# Designing an antibody against a YqgF/RNase H-like domain

A helix that mixes oily side chains with charged ones poses a chemical problem: a binder must cover the nonpolar surface without stripping water from charges it cannot compensate. Such a helix, flanked by strands and loops, forms the site on this target, a YqgF/RNase H-like domain-containing protein from Selenomonadales. The binder is an antibody Fv.

Target sequence: MRDLVIAIDPGREKCGIAVVHKQNGVLYKNIVSTSQLLEAVVLSSRHYQTSLVVLGSGTSSVKAREKLQAANPKLDVVIVDEYRTTDAARIRYWQENPPGGFKRFIPVTMLVPSVPVDDYAAVIIAEKYLYQVR

Starting design: VH: EVQLVESGGGLVQPDGSLRLSCAVSGYKNIDSSLWNWIRQTPGKGLEWVASVFGSVMEFYNPSVKGRITISRDGSKNTFYLQMNSLRAEDTAVYYCAKDGNVLQPQGFDVWGQGTLVTVSS VL: DIQLTQSPSSLSASVGDRVTITCRASKSLIFLGNNELNWYQQKPGRAPKLLIYAASTLQSGVPSRFSGSGSGTDFTLTISSLQPEDFATYYCQQDVTGPLTFGQGTKVEIK

A model of the two together, with the target as the first chain:
């Protein structure tokens, strides 16, 4: 059973990428330019020894899947629904980066991160795949 | 035409720190390739130390993780190796090297001439 | 980690001899359909020089007397007719996974 995945939150200009192990958690996360997505996936695949790629469904997902499969057909690309991944990513961001000062008194569901959270979205996508196996 | 030149080697005391530089010429955008540090000692031979791709992907040999950091500065066409908590076993010639092709590995096709790091007792 | 073991550790040969160096990997070096083993030559006081990549592909500018063969775990570097400038140490290296690893080297001495 595969317990280690490369998850991608595809975007027009930037992509979130995460490497997540079912038992060991998040091994890597970052935001990469869409123009370098294929290199980032290949380097991650080799370093972590997995060919399983979990791709979030969205407006950019068709192009990302085609690019990955055309360049390396031995990558196993699986599509996962992105329903509410952005909301979950924002919550996850604040859990790991608690607000300071006055913002401590505002519910985190009302706070918008000052930085992109595409890497956290990739983590959520990975976890949807890993923990919702049927 | 692609050339790499290491600098920053020298004598350092145990537990000391040292920063190595690799200046890249003949290559326009260093963020589009994978850059490496490899070191060589008589006892351990050639040992891969770390790699960097773009501003965001870094890979380390477990033997140096936590003590050594690779980084790059695209505006200076230079990448670096920051070495902390140095030990006698870190004494080596340090080479910087370029991957031939990130997507289909083709080995390290360009190397610098090396810089010697000596950790004295 | 993938260990690479070269044989022999050293050898002496005459100009004109055929020289064979082997590299054995502790795990298969096939990744995404390719044999990811490289060969380097290193002369004293100098950086390694890439000779062969992907087990058998000759790097540009490398003399045709050098060839590589093998697949999976067993690989061979061959020098078909040894020349005086081939005195060096030869290393195999795997590109399959981190940590990237090298063989211990084979020293070739010209008699």
């Amino acid at each position: 059973m595969r317990d280690l995945v490369i998850a991608i939150d595809p975007g027009r200009e930037k992509c979130g990428i995460a490497v997540v192990h079912k038992q060991n958690g998040v091994l890597y996360k970052n935001i990469v330019s869409t123009s370098q997505l294929l290199e980032a996936v290949v380097l991650s695949s080799r370093h972590y020894q997995t060919s399983l790629v979990v791709l979030g469904s969205g407006t950019s997902s068709v192009k990302a899947r085609e690019k990955l499969q055309a360049a390396n057909p031995k990558l196993d690309v699986v599509i996962v629904d992105e329903y509410r991944t952005t909301d979950a990513a924002r919550i996850r961001y604040w859990q790991e980066n608690p607000p300071g000062g006055f913002k401590r008194f505002i519910p985190v569901t009302m706070l918008v991160p000052s930085v992109p959270v595409d890497d956290y979205a990739a983590v959520i996508i990975a976890e949807k795949y890993l923990y919702q196996v049927r | 035409e692609v050339q790499l030149v290491e600098s920053g080697g020298g004598l350092v005391q145990p537990d000391g720190s040292l920063r190595l530089s690799c200046a890249v010429s003949g290559y326009k955008n260093i963020d589009s390739s994978l850059w490496n540090w490899i070191r060589q000692t008589p006892g351990k031979g050639l040992e891969w130390v770390a790699s960097v791709f773009g501003s965001v992907m870094e890979f380390y040999n477990p033997s140096v993780k936590g003590r050594i950091t690779i980084s790059r500065d695209g505006s200076k066409n230079t990448f670096y190796l920051q070495m902390n908590s140095l030990r006698a076993e870190d004494t080596a010639v340090y080479y910087c090297a370029k991957d031939g092709n990130v997507l289909q590995p083709q080995g390290f096709d360009v190397w610098g001439q090396g810089t010697l790091v000596t950790v004295s007792s | 980690d993938i260990q690479l073991t070269q044989s022999p550790s050293s050898l002496s040969a005459s100009v004109g001899d055929r020289v064979t160096i082997t590299c054995r990997a502790s795990k298969s070096l096939i990744f995404l359909g390719n044999n990811e083993l490289n060969w380097y030559q290193q002369k004293p006081g100098r950086a390694p020089k890439l000779l062969i990549y992907a087990a058998s592909t000759l790097q540009s500018g490398v003399p045709s007397r050098f060839s590589g063969s093998g697949s999976g775990t067993d690989f061979t570097l061959t020098i078909s007719s040894l020349q005086p400038e081939d005195f060096a140490t030869y290393y195999c290296q795997q590109d399959v996974t981190g940590p990237l690893t090298f063989g211990q080297g084979t020293k070739v001495e010209i008699k």

Numbering runs sequentially along each chain. Antibody residues are marked heavy or light, and unmarked residues belong to the target. All structures and effects on binding are computed by a model, not measured.

At the start, the heavy chain's binding loops (CDRs) cover the helix around E39 and L43 and reach the strand residues Y28 and N30. The light chain meets R46, Q49 and K74. Each variant is made from, and compared with, the best design so far, called the parent.

## 1. Light L32H

What happens when light L32H puts a histidine in CDR-L1?

Predicted binding is reduced, and the parent stays. The leucine lies against K74, probably along the hydrocarbon part of the lysine. A polar ring may suit that surface less well, but the model cannot place the variant reliably, so its contacts are unknown.

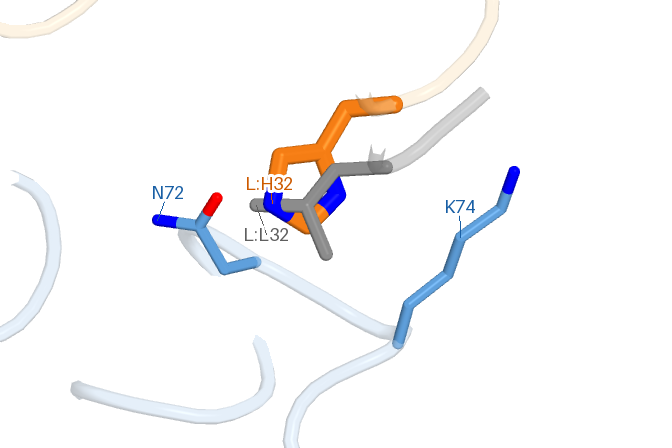
Light L32H near N72 and K74, with the old side chain gray, the new one orange and target residues blue. Dashes in these pictures mark polar contacts in a single prediction; the text counts only contacts that most of the models share.

## 2. Heavy F53L and light L32N

How does the antibody fare with heavy F53L/light L32N, in CDR-H2 and CDR-L1?

It is far less likely to bind, by the model, and both mutations are dropped. In the parent, heavy F53 spreads over Q36, E39 and L43, while light L32 meets K74. Both mutations remove nonpolar surface, but with no dependable structure, this variant cannot apportion the loss.

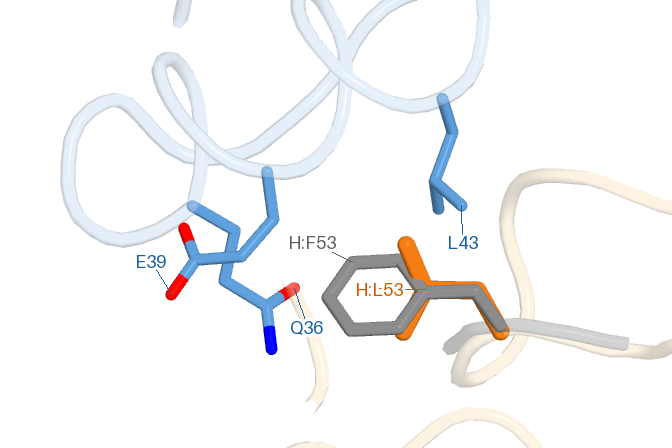
Heavy F53L beside Q36, E39 and L43, with the variant laid onto the parent's pose.

## 3. Heavy P105R

What does heavy P105R do in CDR-H3?

Predicted binding is essentially unchanged, so proline stays. Both side chains rest against R46, though arginine brings a like charge close to it. Heavy M57 also trades L43 for V32. The preserved packing may offset the repulsion.

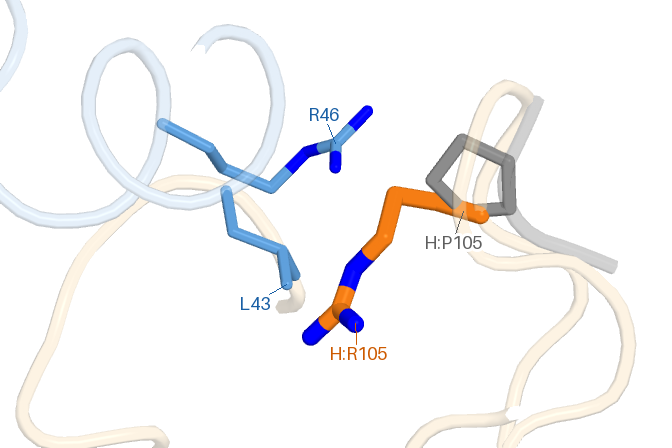
Heavy P105R with L43 and R46.

## 4. Heavy L103Y

What follows from heavy L103Y, an aromatic substitution in CDR-H3?

The mutation is predicted to be very harmful and is discarded. Leucine fits against L38, E39 and V42 on the helix. Tyrosine is longer, flatter and tipped with a hydroxyl, so it may not fit there, although the model finds no trustworthy arrangement to confirm this.

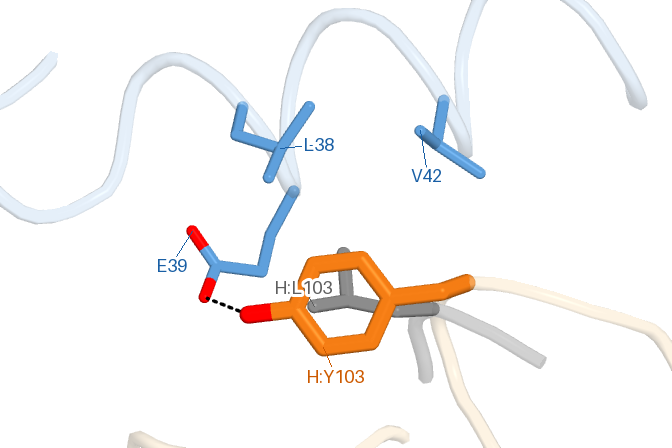
Heavy L103Y with L38, E39 and V42.

## 5. Heavy V56N

How does CDR-H2 respond to the polar mutation heavy V56N?

The change is predicted to be harmless, but offers no gain and is not kept. Valine touches N30 and V32 and makes backbone hydrogen bonds to Y28 and N30. Asparagine keeps the backbone bond to N30 and adds hydrogen bonds to N30 and the I31 backbone. These seem to compensate for the lost packing and Y28 bond.

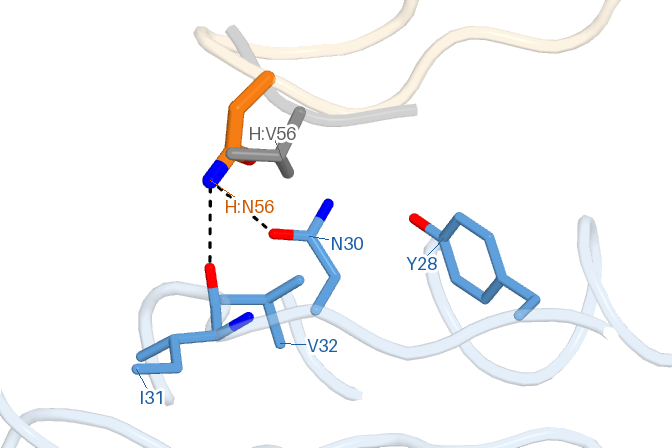
Heavy V56N with Y28, N30, I31 and V32.

## 6. Heavy V102L and light F31L

What comes of heavy V102L/light F31L, which puts leucines in CDR-H3 and CDR-L1?

This is a much poorer predicted binder, and the parent stands. Heavy V102 sits against E39 and L43, and light F31 covers S45, R46 and Q49. Leucine could crowd the first site or underfill the second, but the variant's placement is uncertain and neither mutation is isolated.

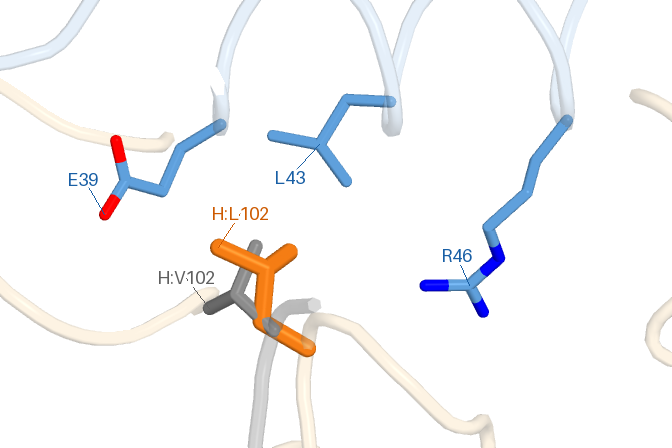
Heavy V102L with E39, L43 and R46.

## 7. Light G33P

What is the effect of light G33P in CDR-L1?

It is predicted to impair binding, so glycine remains. Glycine only grazes K74, and proline makes no lasting contact. Light G98 gains backbone hydrogen bonds to R46 and Q49, but light F31 loses S45, heavy M57 loses L43, and heavy V56 loses its bond to Y28. Proline's restricted backbone may reshape the loop and shift the whole fit.

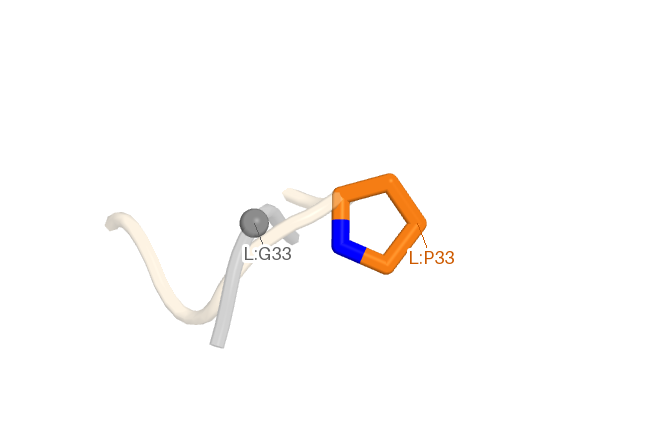
Light G33P, with the old binder laid onto the new pose and no target residue close enough to draw.

## 8. Light L100R

What happens when light L100R places a charge in CDR-L3?

Predicted binding is improved, and this variant becomes the parent. Neither side chain stays in touch with the target. Light G98 gains a backbone-to-backbone hydrogen bond with R46 as light T97 loses its bond there, and the heavy V56 bond to Y28 and heavy M57 contact with L43 disappear. These exchanges do not clearly explain the gain, which may be indirect.

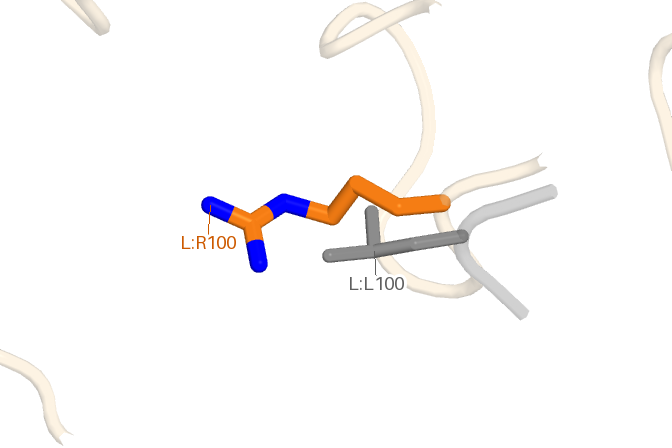
Light L100R, with no target residue close enough to draw.

## 9. Heavy V102E

How does an acid fare in CDR-H3, as heavy V102E?

By the model, binding becomes far less likely, and valine is retained. It lies against E39 and L43, so glutamate would presumably face both a like charge and an oily surface. No reliable complex emerges. With the earlier leucine variant, this hints that size may matter here as well as charge.

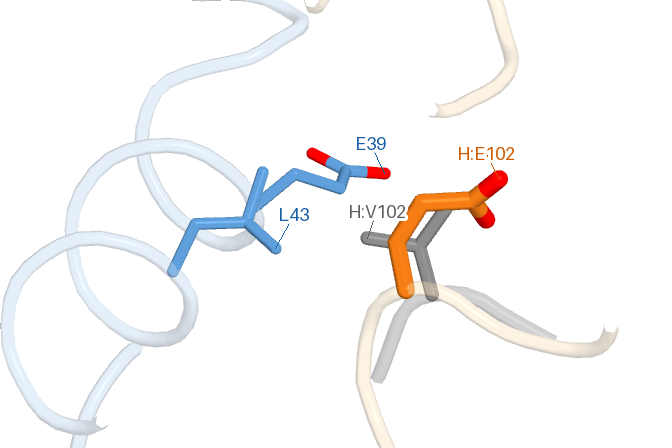
Heavy V102E with E39 and L43.

## 10. Heavy L34A

What does trimming CDR-H1 with heavy L34A do?

The result is a poorer predicted binder and is set aside. Leucine reaches L43, whereas alanine falls short, probably leaving a gap in the nonpolar cover. Light D95 and G98 also lose their backbone bonds to R46, although light T97 regains its bond and heavy F59 picks up Y48.

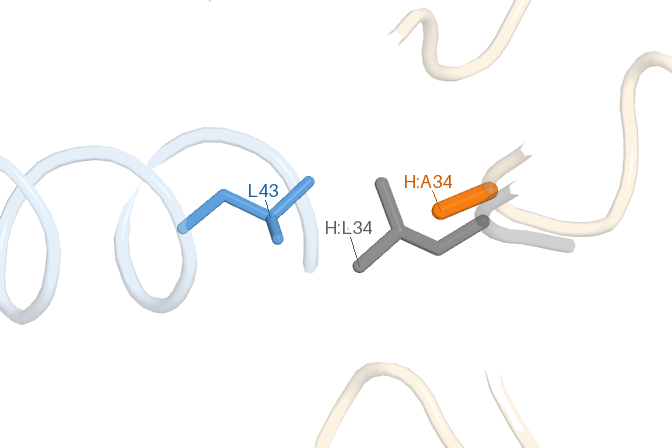
Heavy L34A with L43.

## 11. Heavy F53L

How does heavy F53L behave on its own?

Predicted binding is reduced, so phenylalanine stays. Leucine still touches E39 and L43 but misses Q36, and light D95 and G98 lose their backbone bonds to R46. The broad ring appears to cover the helix better. The penalty is milder than when light L32N accompanied it, though the parents differ.

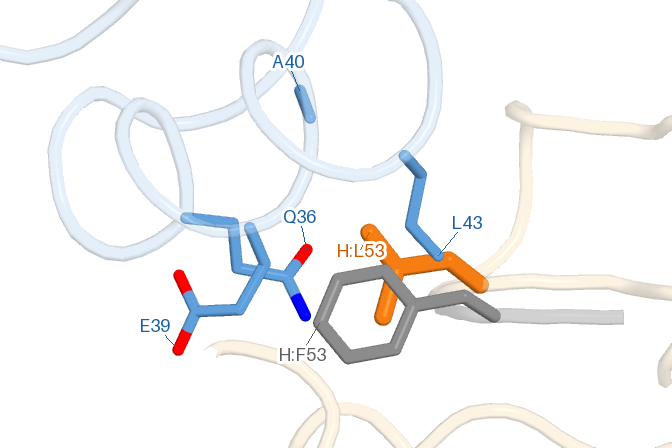
Heavy F53L with Q36, E39, A40 and L43.

## 12. Light F31E and G98W

What results from light F31E/G98W, in CDR-L1 and CDR-L3?

The pair leaves predicted binding about the same and is not adopted. Light position 31 swaps packing against R46 for a salt bridge with K74. Light position 98 swaps its backbone bond to R46 for a tryptophan lying over L43, R46 and H47. Heavy V56 also regains Y28 and V32. Gains and losses may cancel, so neither mutation can be called neutral alone.

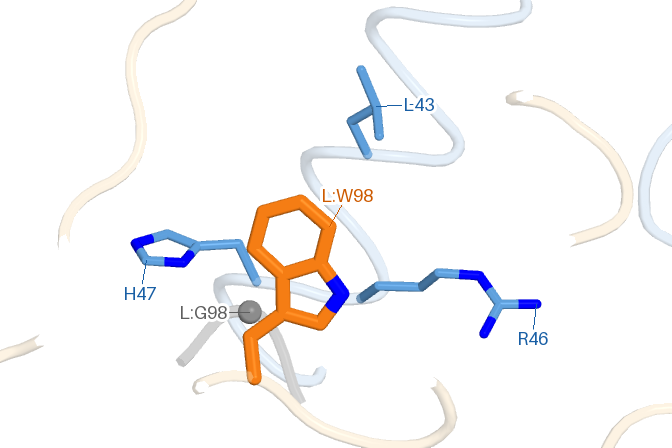
Light G98W with L43, R46 and H47.

## 13. Light E36Q

What happens when light E36Q removes a charge from CDR-L1?

The mutation is predicted to be harmless, and the parent is kept. Glutamate forms a salt bridge with R46, while glutamine has no persistent contact. Light R100 now lies near the like-charged R46, and light L32 leaves K74. The bridge may be worth little overall, since pairing charges also costs them hydration.

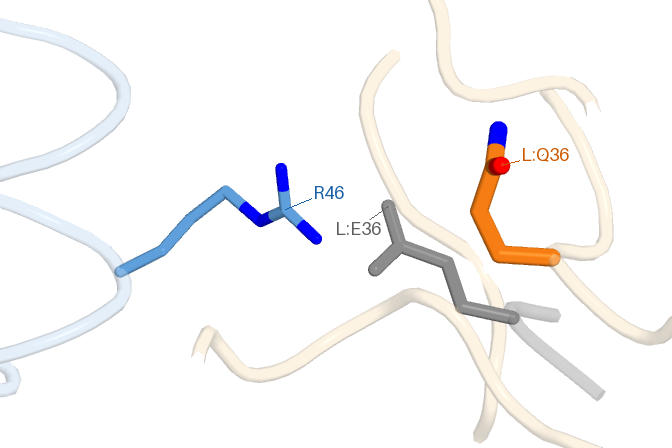
Light E36Q with R46.

## 14. Heavy V56I and Q104R

How does heavy V56I/Q104R, in CDR-H2 and CDR-H3, compare with the parent?

It is a better predicted binder, and both mutations are carried forward. Valine engages only N30, whereas isoleucine reaches V32 and Q36 and makes backbone bonds to Y28 and N30. Neither residue at heavy position 104 holds a contact.

Heavy M57 recovers L43 and light L32 gains L75, while heavy D31 and F53 lose Q36 and light G98 loses its R46 bond. Fuller packing by isoleucine is a plausible cause, but the two mutations are not separated.

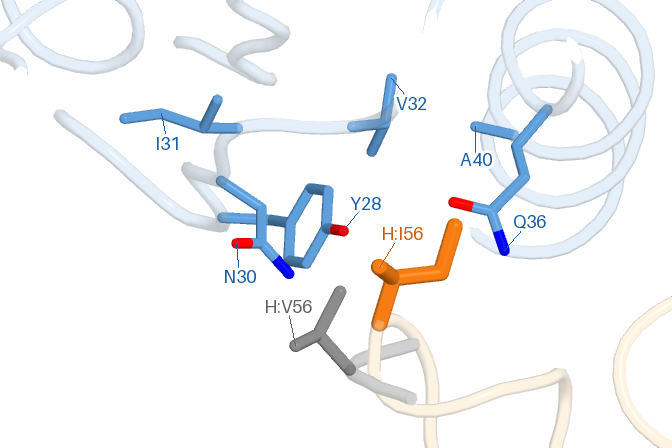
Heavy V56I with Y28, N30, I31, V32, Q36 and A40.

## 15. Heavy F53R

What does a positive charge do in CDR-H2, as heavy F53R?

It is predicted to impair binding severely and is rejected. Arginine forms a salt bridge with E39 and still touches L43, yet heavy L34 loses L43, heavy V102 loses E39, and light L32 loses L75. As with leucine here, removing the ring seems to disturb the wider interface, and the charge pair does not make up for it.

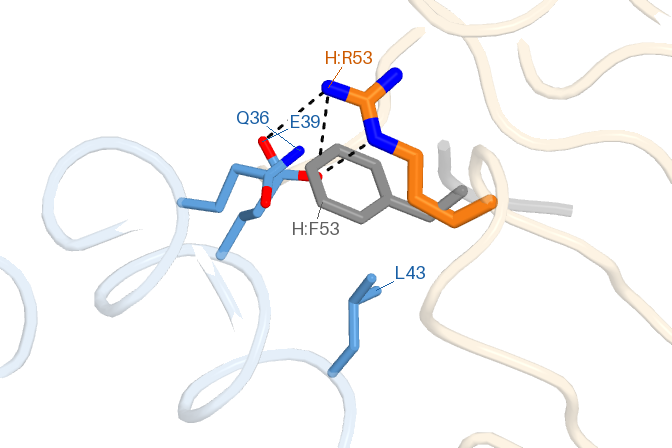
Heavy F53R with Q36, E39 and L43.

## 16. Light G98N

What is the effect of light G98N in CDR-L3?

This mutation is predicted to be helpful and is kept. Glycine only brushes R46 and H47, while asparagine hydrogen bonds to H47. Heavy F53 recovers Q36, and heavy R104 and light T97 bond to the backbones of A71 and R46, respectively. The small amide seems to supply a polar partner without crowding the helix.

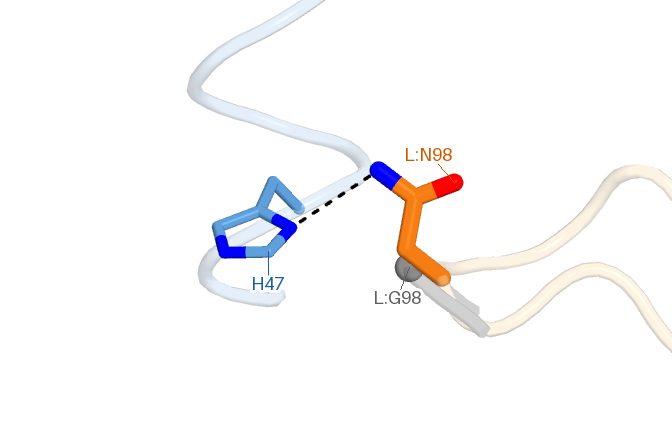
Light G98N with H47.

## The resulting design

The best design carries heavy V56I/Q104R and light G98N/L100R. It is a far better predicted binder than the start, and its interface is modelled with confidence.

Final design: VH: EVQLVESGGGLVQPDGSLRLSCAVSGYKNIDSSLWNWIRQTPGKGLEWVASVFGSIMEFYNPSVKGRITISRDGSKNTFYLQMNSLRAEDTAVYYCAKDGNVLRPQGFDVWGQGTLVTVSS VL: DIQLTQSPSSLSASVGDRVTITCRASKSLIFLGNNELNWYQQKPGRAPKLLIYAASTLQSGVPSRFSGSGSGTDFTLTISSLQPEDFATYYCQQDVTNPRTFGQGTKVEIK

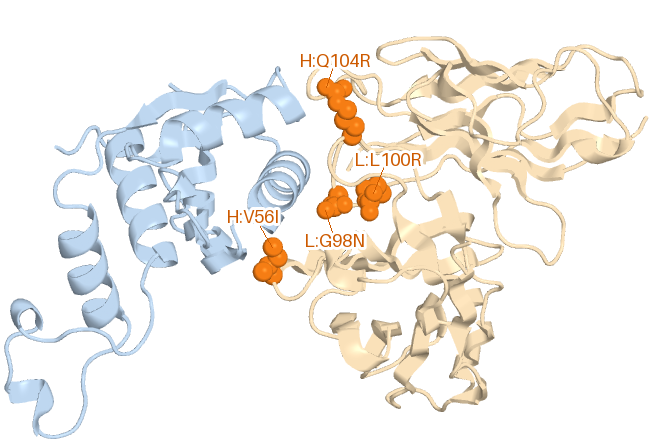
The final complex, with the target pale blue, the binder pale orange and side chains that differ from the start as orange spheres.

## What this target wants from a binder

The predictions favor close nonpolar cover of the helix around L43: an aromatic ring at heavy 53, leucines at heavy 34 and 103, and a compact valine at heavy 102. Heavy M57 and F59 complete this patch, though neither is varied.

At the edges, they favor leucine at light 32 near K74, glycine over proline at light 33, and asparagine at light 98 for H47. Heavy 56 bonds to the strand through its backbone and tolerates different side chains, with isoleucine in the best design. That design also has arginines at heavy 104, whose separate value is unknown, and light 100, whose predicted benefit appears indirect.

The predictions argue against shrinking heavy 34 or 53, putting tyrosine at heavy 103, or adding charge to the nonpolar patch, even to pair with E39. Around R46, heavy 105 and light 36 are more forgiving. On this target, the model favors preserving the fit over the helix ahead of gaining a salt bridge.